# A nanobody against a Streptomyces DUF5133 protein

The target is a DUF5133 domain-containing protein from Streptomyces.

Target sequence: MLMPNETVITDVLRSYRVQESRMLRDPSDPESRARFQDAAYTLCVLMGRRTPLEAARLAERHLAALRDREGHATTTGEDIVQEPARS

Starting nanobody, numbered sequentially along the chain: EVQLVESGGGLVQPGGSLRLSCAASGFDFSDYIMSWVRQAPGKGLEWVATILAFTLITYYVDSVKGRFTISRDNAKKSLYLQMNSLRAEDTAVYYCARMGMGGGVGLDFNSFDHRGQGTLVTVSS

Folding the sequences together gives this model.
Amino acid sequence: MLMPNETVITDVLRSYRVQESRMLRDPSDPESRARFQDAAYTLCVLMGRRTPLEAARLAERHLAALRDREGHATTTGEDIVQEPARS
Amino acid sequence: EVQLVESGGGLVQPGGSLRLSCAASGFDFSDYIMSWVRQAPGKGLEWVATILAFTLITYYVDSVKGRFTISRDNAKKSLYLQMNSLRAEDTAVYYCARMGMGGGVGLDFNSFDHRGQGTLVTVSS
């Protein structure tokens, strides 16, 4: 894969966030931990980063930059720039 | 105590095949992403292949793609590496490695918290 497209980045990042939320609700469940590890690893591979935190930051910045080029930041009265969540 | 024991190494001619095995004990094997790493004489560790814990998706370093196949059997708590079309450059000690459990925060992509003693693969004409 020469360069990930926006749809792939969106789907992988969403899966990572979903599995993170699921694991936080039931942290003792081995399946939830395995699913989260898988999603985290996949995001790291996609974004070429060594940690899920860096990979997620890069993915979010990339998607935000694409939305800005398409004019998303020009919506009057509802210009919302979502900062990446941090725990 | 976490234990990883590799086996199946040996001397093989170029173009030959070997199947490596890794027996795991002391932890819930099916919960962990597992990898093979190798160390050629006088060199540092090189990542070879990874198999995911739930989805079983596999990844390989470019130099082994199409020649090596990583697999796992969670019921037997075992990890495998089928190595075909071996080359002299594949000569190394091969290690089974468990990816560290980072809790989703601070997980290092290549951070392994345990590895075995290794099994020697020598590819020589």

All structures and binding effects described here are computed predictions rather than measurements.

## CDR2 and CDR1

The first mutant, T50I with F54R in CDR2, is predicted to impair binding severely. In the starting binder, Thr50 packs against and hydrogen-bonds to target Tyr41, while Phe54 lies against target Glu31 and Arg35. Isoleucine lacks threonine's hydroxyl and arginine adds a charge, but without a reliable model of the complex, neither can be blamed. The starting design remains the incumbent.

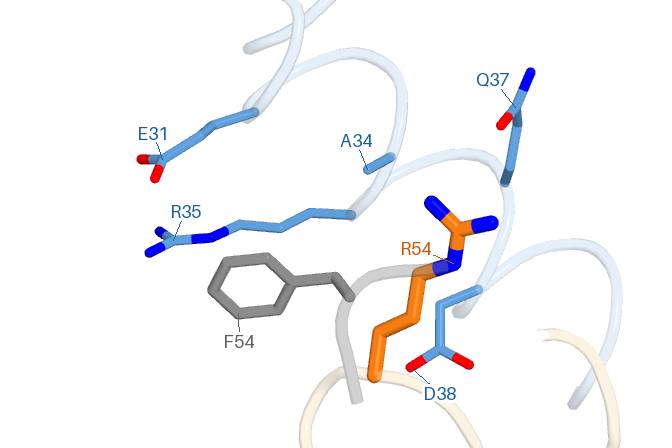
F54R is shown near target Glu31, Arg35 and Asp38, with the old side chain gray, the new one orange and target residues blue. Dashes in these pictures mark polar contacts in a single prediction; the text goes by what most predictions agree on, which may be fewer bonds.

D31K in CDR1 and G103N in CDR3 are together predicted to improve binding. The binder's Asp31 only grazed the target, whereas Lys31 packs against target Pro30, Glu31 and Ala34. A longer, positive side chain plausibly suits a patch containing glutamate. Position 103 makes no lasting contact in either form, though an indirect contribution is possible. Both mutations are carried forward.

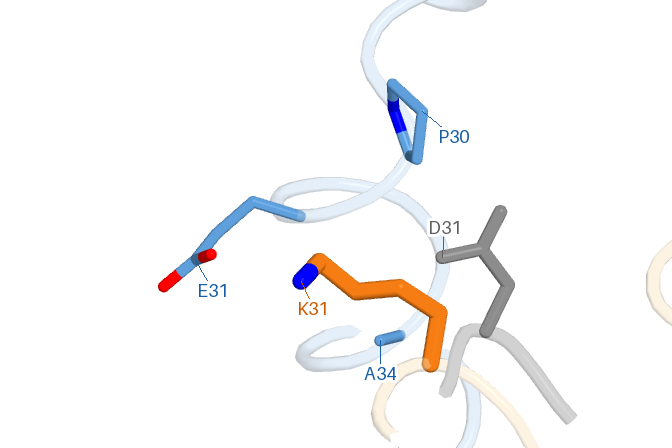
D31K is shown beside target Pro30, Glu31 and Ala34.

The CDR2 pair L52D and F54Y is far inferior by the score, and is dropped. The incumbent's Leu52 rests against target Asp38 and Tyr41. Aspartate would remove that nonpolar surface and bring negative charge near the target's acid, a plausible penalty, although the mutant cannot be placed with confidence.

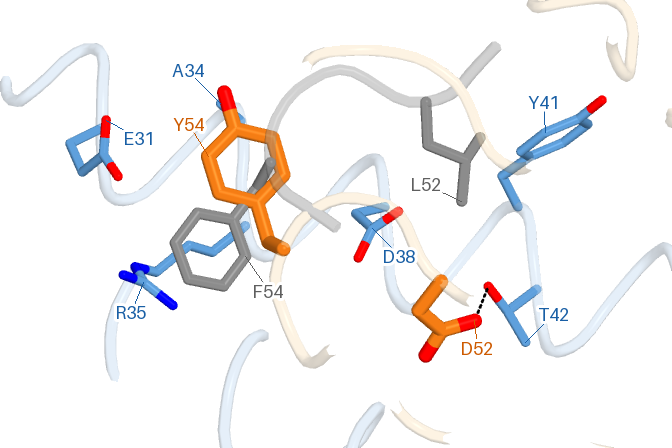
F54Y and L52D appear with target Arg35, Asp38 and Tyr41.

## CDR3 and its neighbouring loops

Combining S30E in CDR1 with M99T and G104L in CDR3 is expected to reduce affinity. The shorter Thr99 gives up methionine's packing against target Tyr41, and binder Gly100 loses its backbone hydrogen bond to target Gln37. Leu104 reaches target Met23, apparently without compensating, while position 30 stays out of steady contact. The incumbent stands.

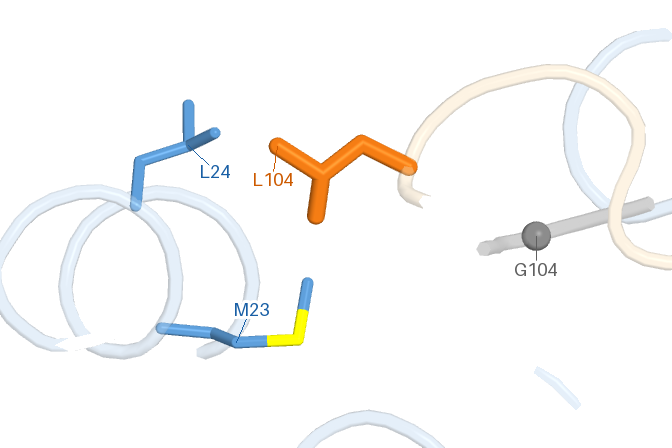
G104L is shown near target Met23 and Leu24, with the old binder laid onto the new pose.

I33L, A53L and L107F, one in each CDR, are predicted to diminish binding greatly. In the incumbent, Ile33 touches target Gln37 and Tyr41, Ala53 makes a backbone hydrogen bond to target Asp38, and Leu107 meets target Gln37 and Pro52. All three replacements remain hydrophobic, which suggests a problem of shape, but no dependable structure emerges to locate it.

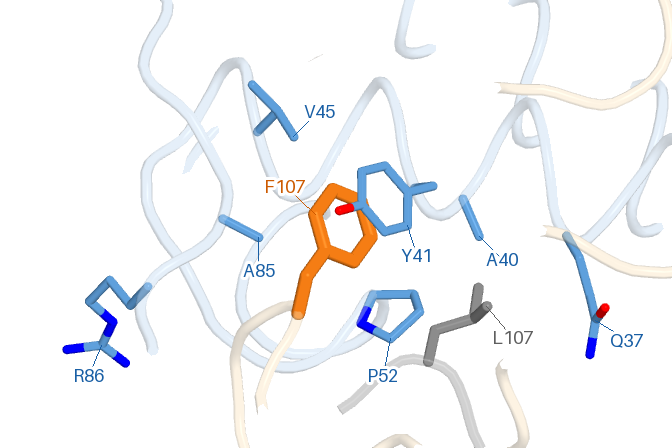
L107F, laid onto the earlier design's pose, appears with target Gln37, Tyr41 and Pro52.

A mutant carrying G100E and D108S in CDR3 is far inferior by the score. Serine cannot preserve the salt bridge from binder Asp108 to target Arg50, and glutamate adds bulk and charge where Gly100 bonds to target Gln37. Either could matter, since the mutant's position on the target is unresolved.

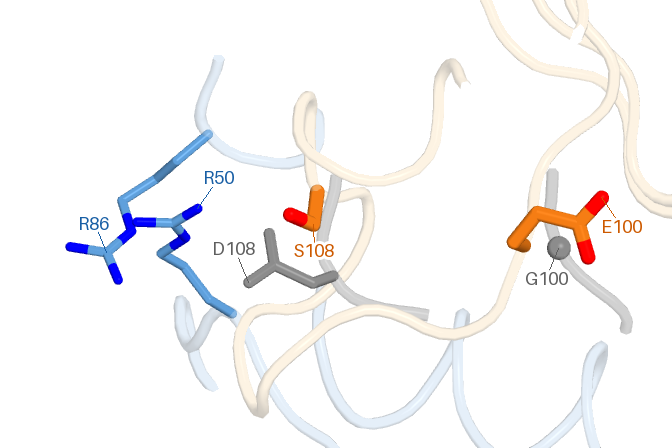
D108S and G100E, laid onto the earlier design's pose, appear with target Arg50 and Arg86.

L52W in CDR2 with G104F in CDR3 is expected to reduce affinity sharply. Tryptophan may be too large for leucine's place against target Asp38 and Tyr41, while phenylalanine adds a ring where Gly104 only brushed target Phe36. With no trustworthy pose, crowding remains an inference.

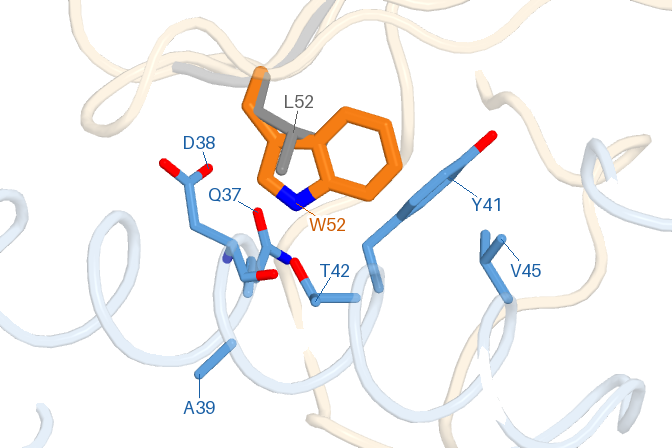
L52W, laid onto the earlier design's pose, is shown among target Asp38, Tyr41 and Thr42.

## Along the target helix from Arg33 to Thr42

Together, T50I and F54Y in CDR2 and M101D in CDR3 are predicted to impair binding. Ile50 still touches target Tyr41 but loses the hydrogen bond, and binder Tyr59 loses one to target Thr42. Tyr54 adds a hydrogen bond to target Arg35, while Asp101 trades packing against target Arg33 for a backbone hydrogen bond. New polar contacts need not be a net gain, since polar groups must shed water to make them.

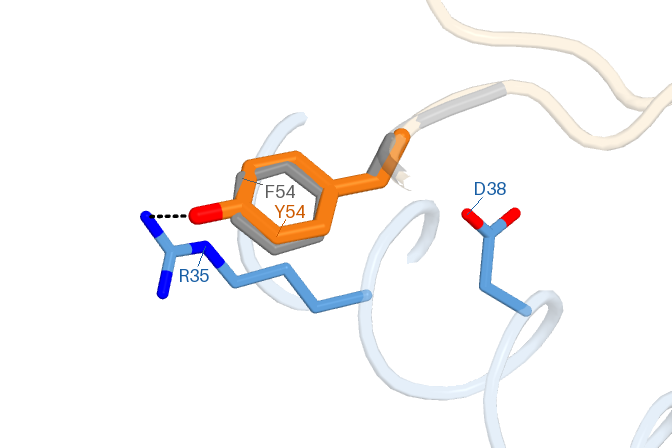
F54Y is shown with target Arg35 and Asp38.

M101S with F109Q, both in CDR3, leaves predicted binding about the same. Ser101 only skims target Arg33, against which methionine packed, and Gln109 gives up phenylalanine's contact with target Tyr41. The contacts do not explain why these losses cost so little. Neither mutation is kept.

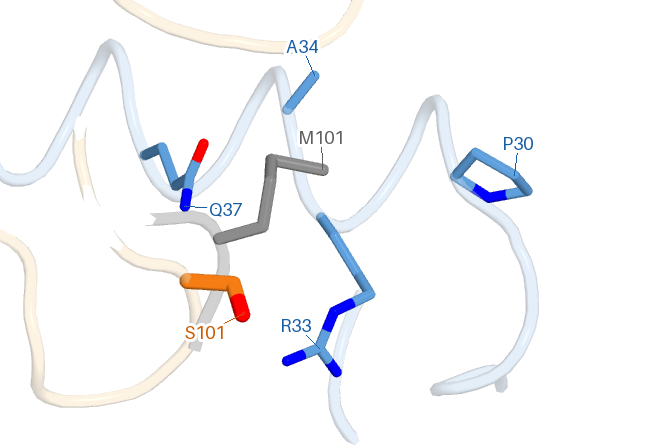
M101S appears near target Arg33, Ala34 and Gln37.

Pairing L52N in CDR2 with D108P in CDR3 is predicted to diminish binding greatly. Asn52 keeps contact with target Asp38 and hydrogen-bonds to target Thr42, but no longer packs against target Tyr41. Pro108 forfeits the salt bridge to target Arg50, and binder Lys31 slips off target Pro30. These losses probably outweigh the new bond.

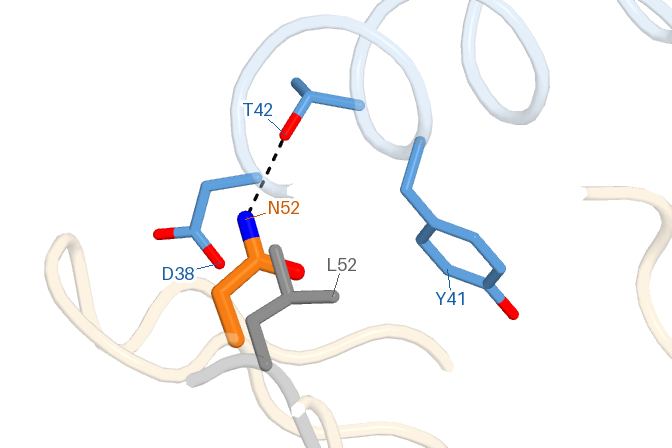
L52N is shown with target Asp38, Tyr41 and Thr42.

At the same positions, L52G with D108Y is far inferior by the score. Glycine offers no side chain to cover target Tyr41, and tyrosine has no charge to pair with target Arg50. Both are reasonable suspects, though the complex cannot be modelled reliably.

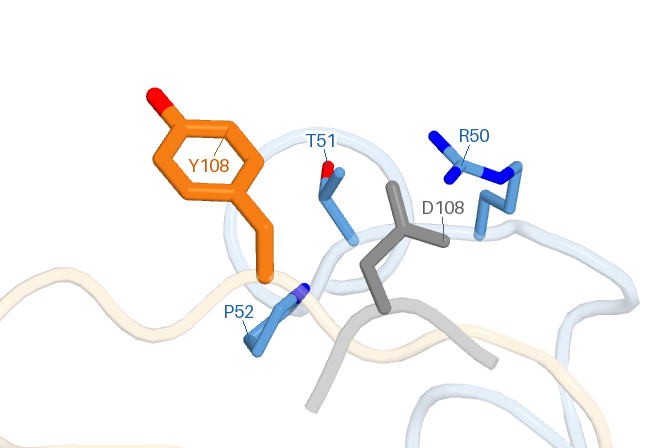
D108Y appears beside target Arg50, Thr51 and Pro52.

F54R in CDR2 with M101D in CDR3 is expected to leave affinity essentially unchanged, and the incumbent stays. Arg54 forms a salt bridge with target Glu31 but also approaches the positive target Arg35, so attraction and repulsion may offset each other. Asp101 makes only glancing contact with target Arg33. Arginine at 54 is thus tolerable here, despite the first mutant's result in a different setting.

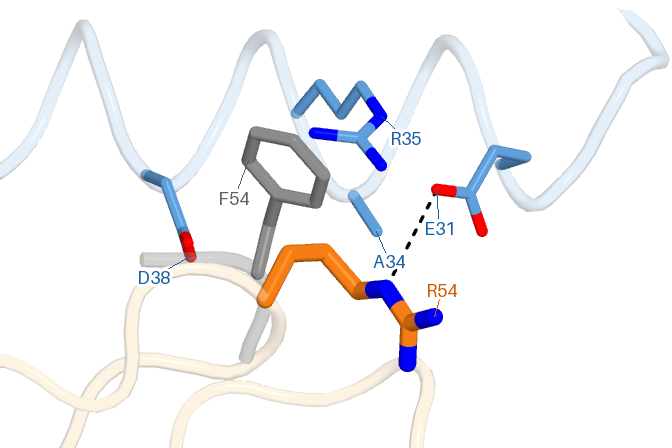
F54R is shown among target Glu31, Ala34, Arg35 and Asp38.

## The loops around target Gln37 and Pro52

K31F in CDR1, with G100P and L107F in CDR3, is predicted to boost binding. Phe31 covers the same target residues as lysine did, so that patch does not appear to require a positive charge. Pro100 retains the backbone hydrogen bond to target Gln37 and may stiffen the loop. Phe107 keeps leucine's contacts and extends to target Tyr41 and Cys44, while binder Gly102 gains a backbone hydrogen bond to target Arg33. All three mutations enter the incumbent, and their contributions cannot be separated.

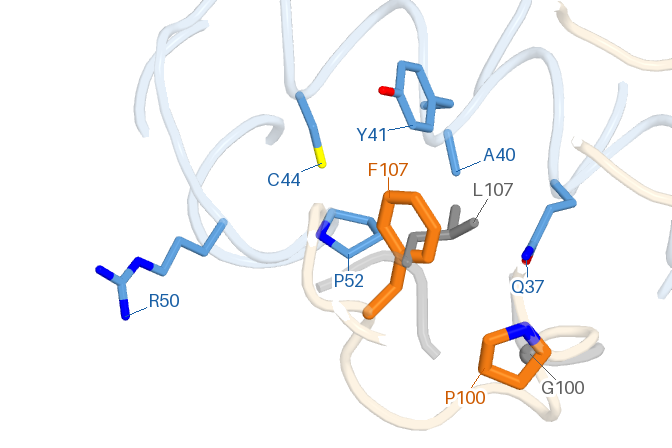
L107F and G100P appear with target Gln37, Tyr41, Cys44 and Pro52.

The CDR3 mutant with G106S and F107Y is superior by the score and becomes the incumbent. Tyr107 stays against target Gln37 and Pro52 but exchanges target Tyr41 and Cys44 for target Phe36. Ser106 has no persistent contact, where glycine lightly touched target Thr51 and Pro52. The gain could reflect the new aromatic packing, a less flexible loop, or both.

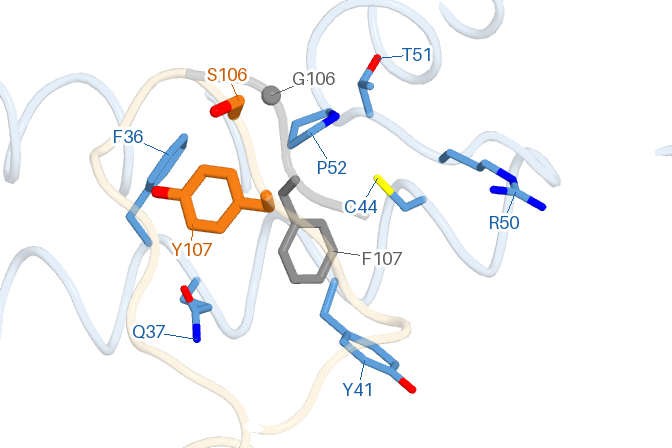
F107Y and G106S are shown with target Phe36, Gln37, Tyr41 and Pro52.

## The loops around target Asp38 and Tyr41

T50A and T55R in CDR2, plus G104S in CDR3, are predicted to impair binding severely. Thr55 hydrogen-bonded to target Asp38 through both backbone and side chain, but Arg55 hardly reaches it, probably an important loss. Binder Met101 and Gly102 also lose their hold on target Gln37. Ala50 still touches target Tyr41, and Ser104 makes no steady contact.

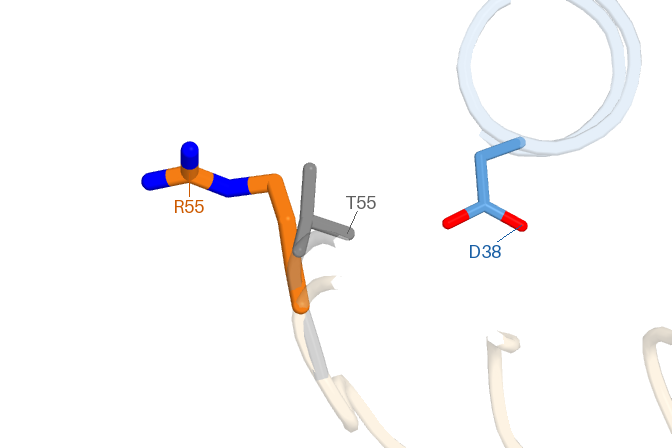
T55R is shown beside target Asp38.

F54H and I57N, both in CDR2, are expected to reduce affinity. The incumbent's Phe54 spreads across target Glu31, Ala34, Arg35 and Asp38, whereas His54 packs against only Arg35, albeit with a new hydrogen bond. Asn57 loses a marginal contact with target Thr42. Binder Thr50 regains a hydrogen bond to target Tyr41, but CDR3 contacts thin out, including that of Tyr107 with target Phe36. Reduced packing may explain the result.

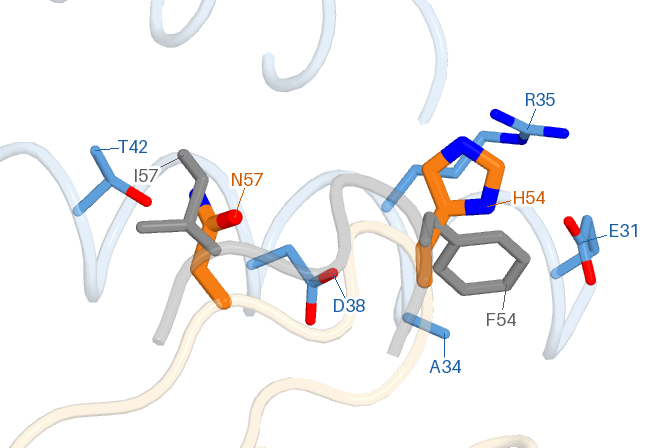
F54H and I57N appear with target Glu31, Arg35, Asp38 and Thr42.

With M99T and M101L in CDR3, the mutant is about level by the score and is not adopted. Thr99 again loses target Tyr41, while Leu101 preserves packing against target Arg33 and Ala34 but not Gln37. Binder Phe109 picks up contact with that glutamine, which may compensate.

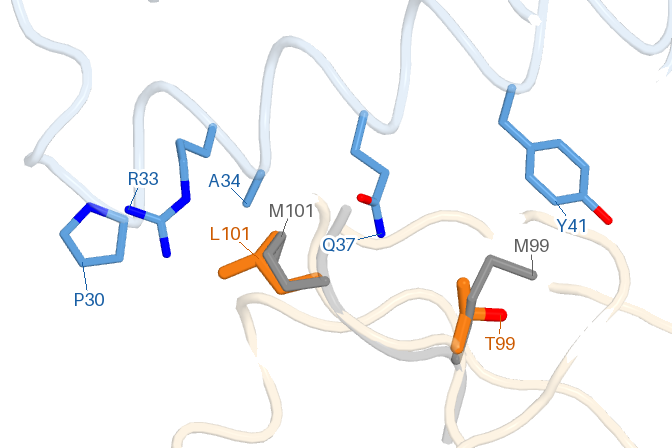
M101L and M99T are shown with target Arg33, Ala34, Gln37 and Tyr41.

L52F in CDR2 with the CDR3 reversion Y107F is predicted to diminish binding. The binder shifts on the target: Phe52 adds contact with target Thr42, and Phe107 moves to target Tyr41, Cys44 and Val45, with a backbone hydrogen bond to target Arg50. Meanwhile, binder Ile33 and Thr50 both come away from target Tyr41. The larger residue at 52 might displace them, but the reversion could also contribute.

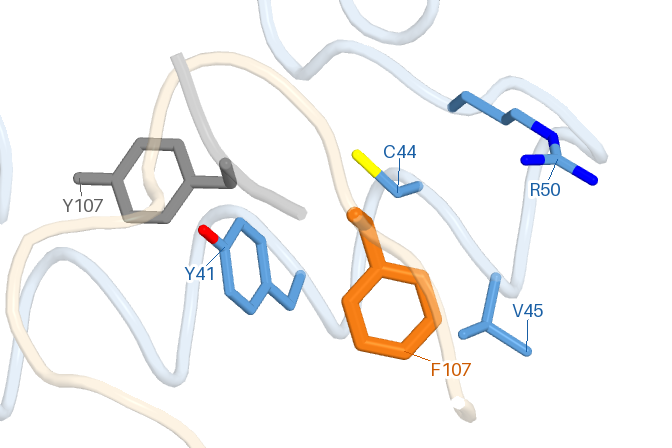
Y107F appears with target Tyr41, Cys44, Val45 and Arg50, with the old binder laid onto the new pose.

## The interface as a whole

The best design carries D31F, G100P, G103N, G106S and L107Y. It is far superior to the start by the score, and its interface is modelled with confidence.

Final sequence: EVQLVESGGGLVQPGGSLRLSCAASGFDFSFYIMSWVRQAPGKGLEWVATILAFTLITYYVDSVKGRFTISRDNAKKSLYLQMNSLRAEDTAVYYCARMPMGNGVSYDFNSFDHRGQGTLVTVSS

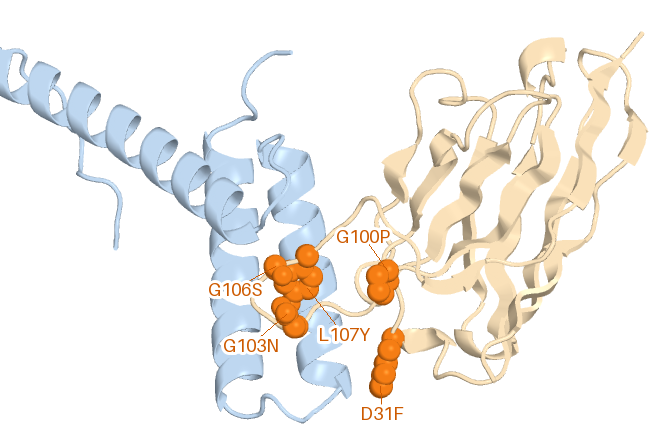
The final complex is shown with the target pale blue, the binder pale orange and side chains that differ from the start as orange spheres.

The predictions favor a binder centred on target Gln37, Asp38 and Tyr41, although mutations always came in groups, so preferences at single positions are inferred. Binder Ala53, Phe54 and Thr55 hold target Asp38 through backbone hydrogen bonds and the threonine hydroxyl. Binder Ile33, Thr50, Leu52, Tyr59, Met99 and Phe109 surround target Tyr41 with largely nonpolar surface.

Around that core, the favored binder has Phe31 against target Pro30, Glu31 and Ala34, Pro100 preserving the backbone bond to target Gln37, and Tyr107 meeting target Phe36 and Pro52. Binder positions 99, 101 and 109 appear more forgiving, and position 54 can accept arginine in some settings.

The predictions argue against replacing binder Leu52, since every mutant that did so fared worse, whether the substitute was small, polar, charged or aromatic. Changing binder Asp108 also warrants caution, though its salt bridge is not among the final contacts. Above all, they favor keeping the hydrogen bonds to target Asp38 and the close nonpolar fit around target Tyr41 while adding aromatic packing at the edges.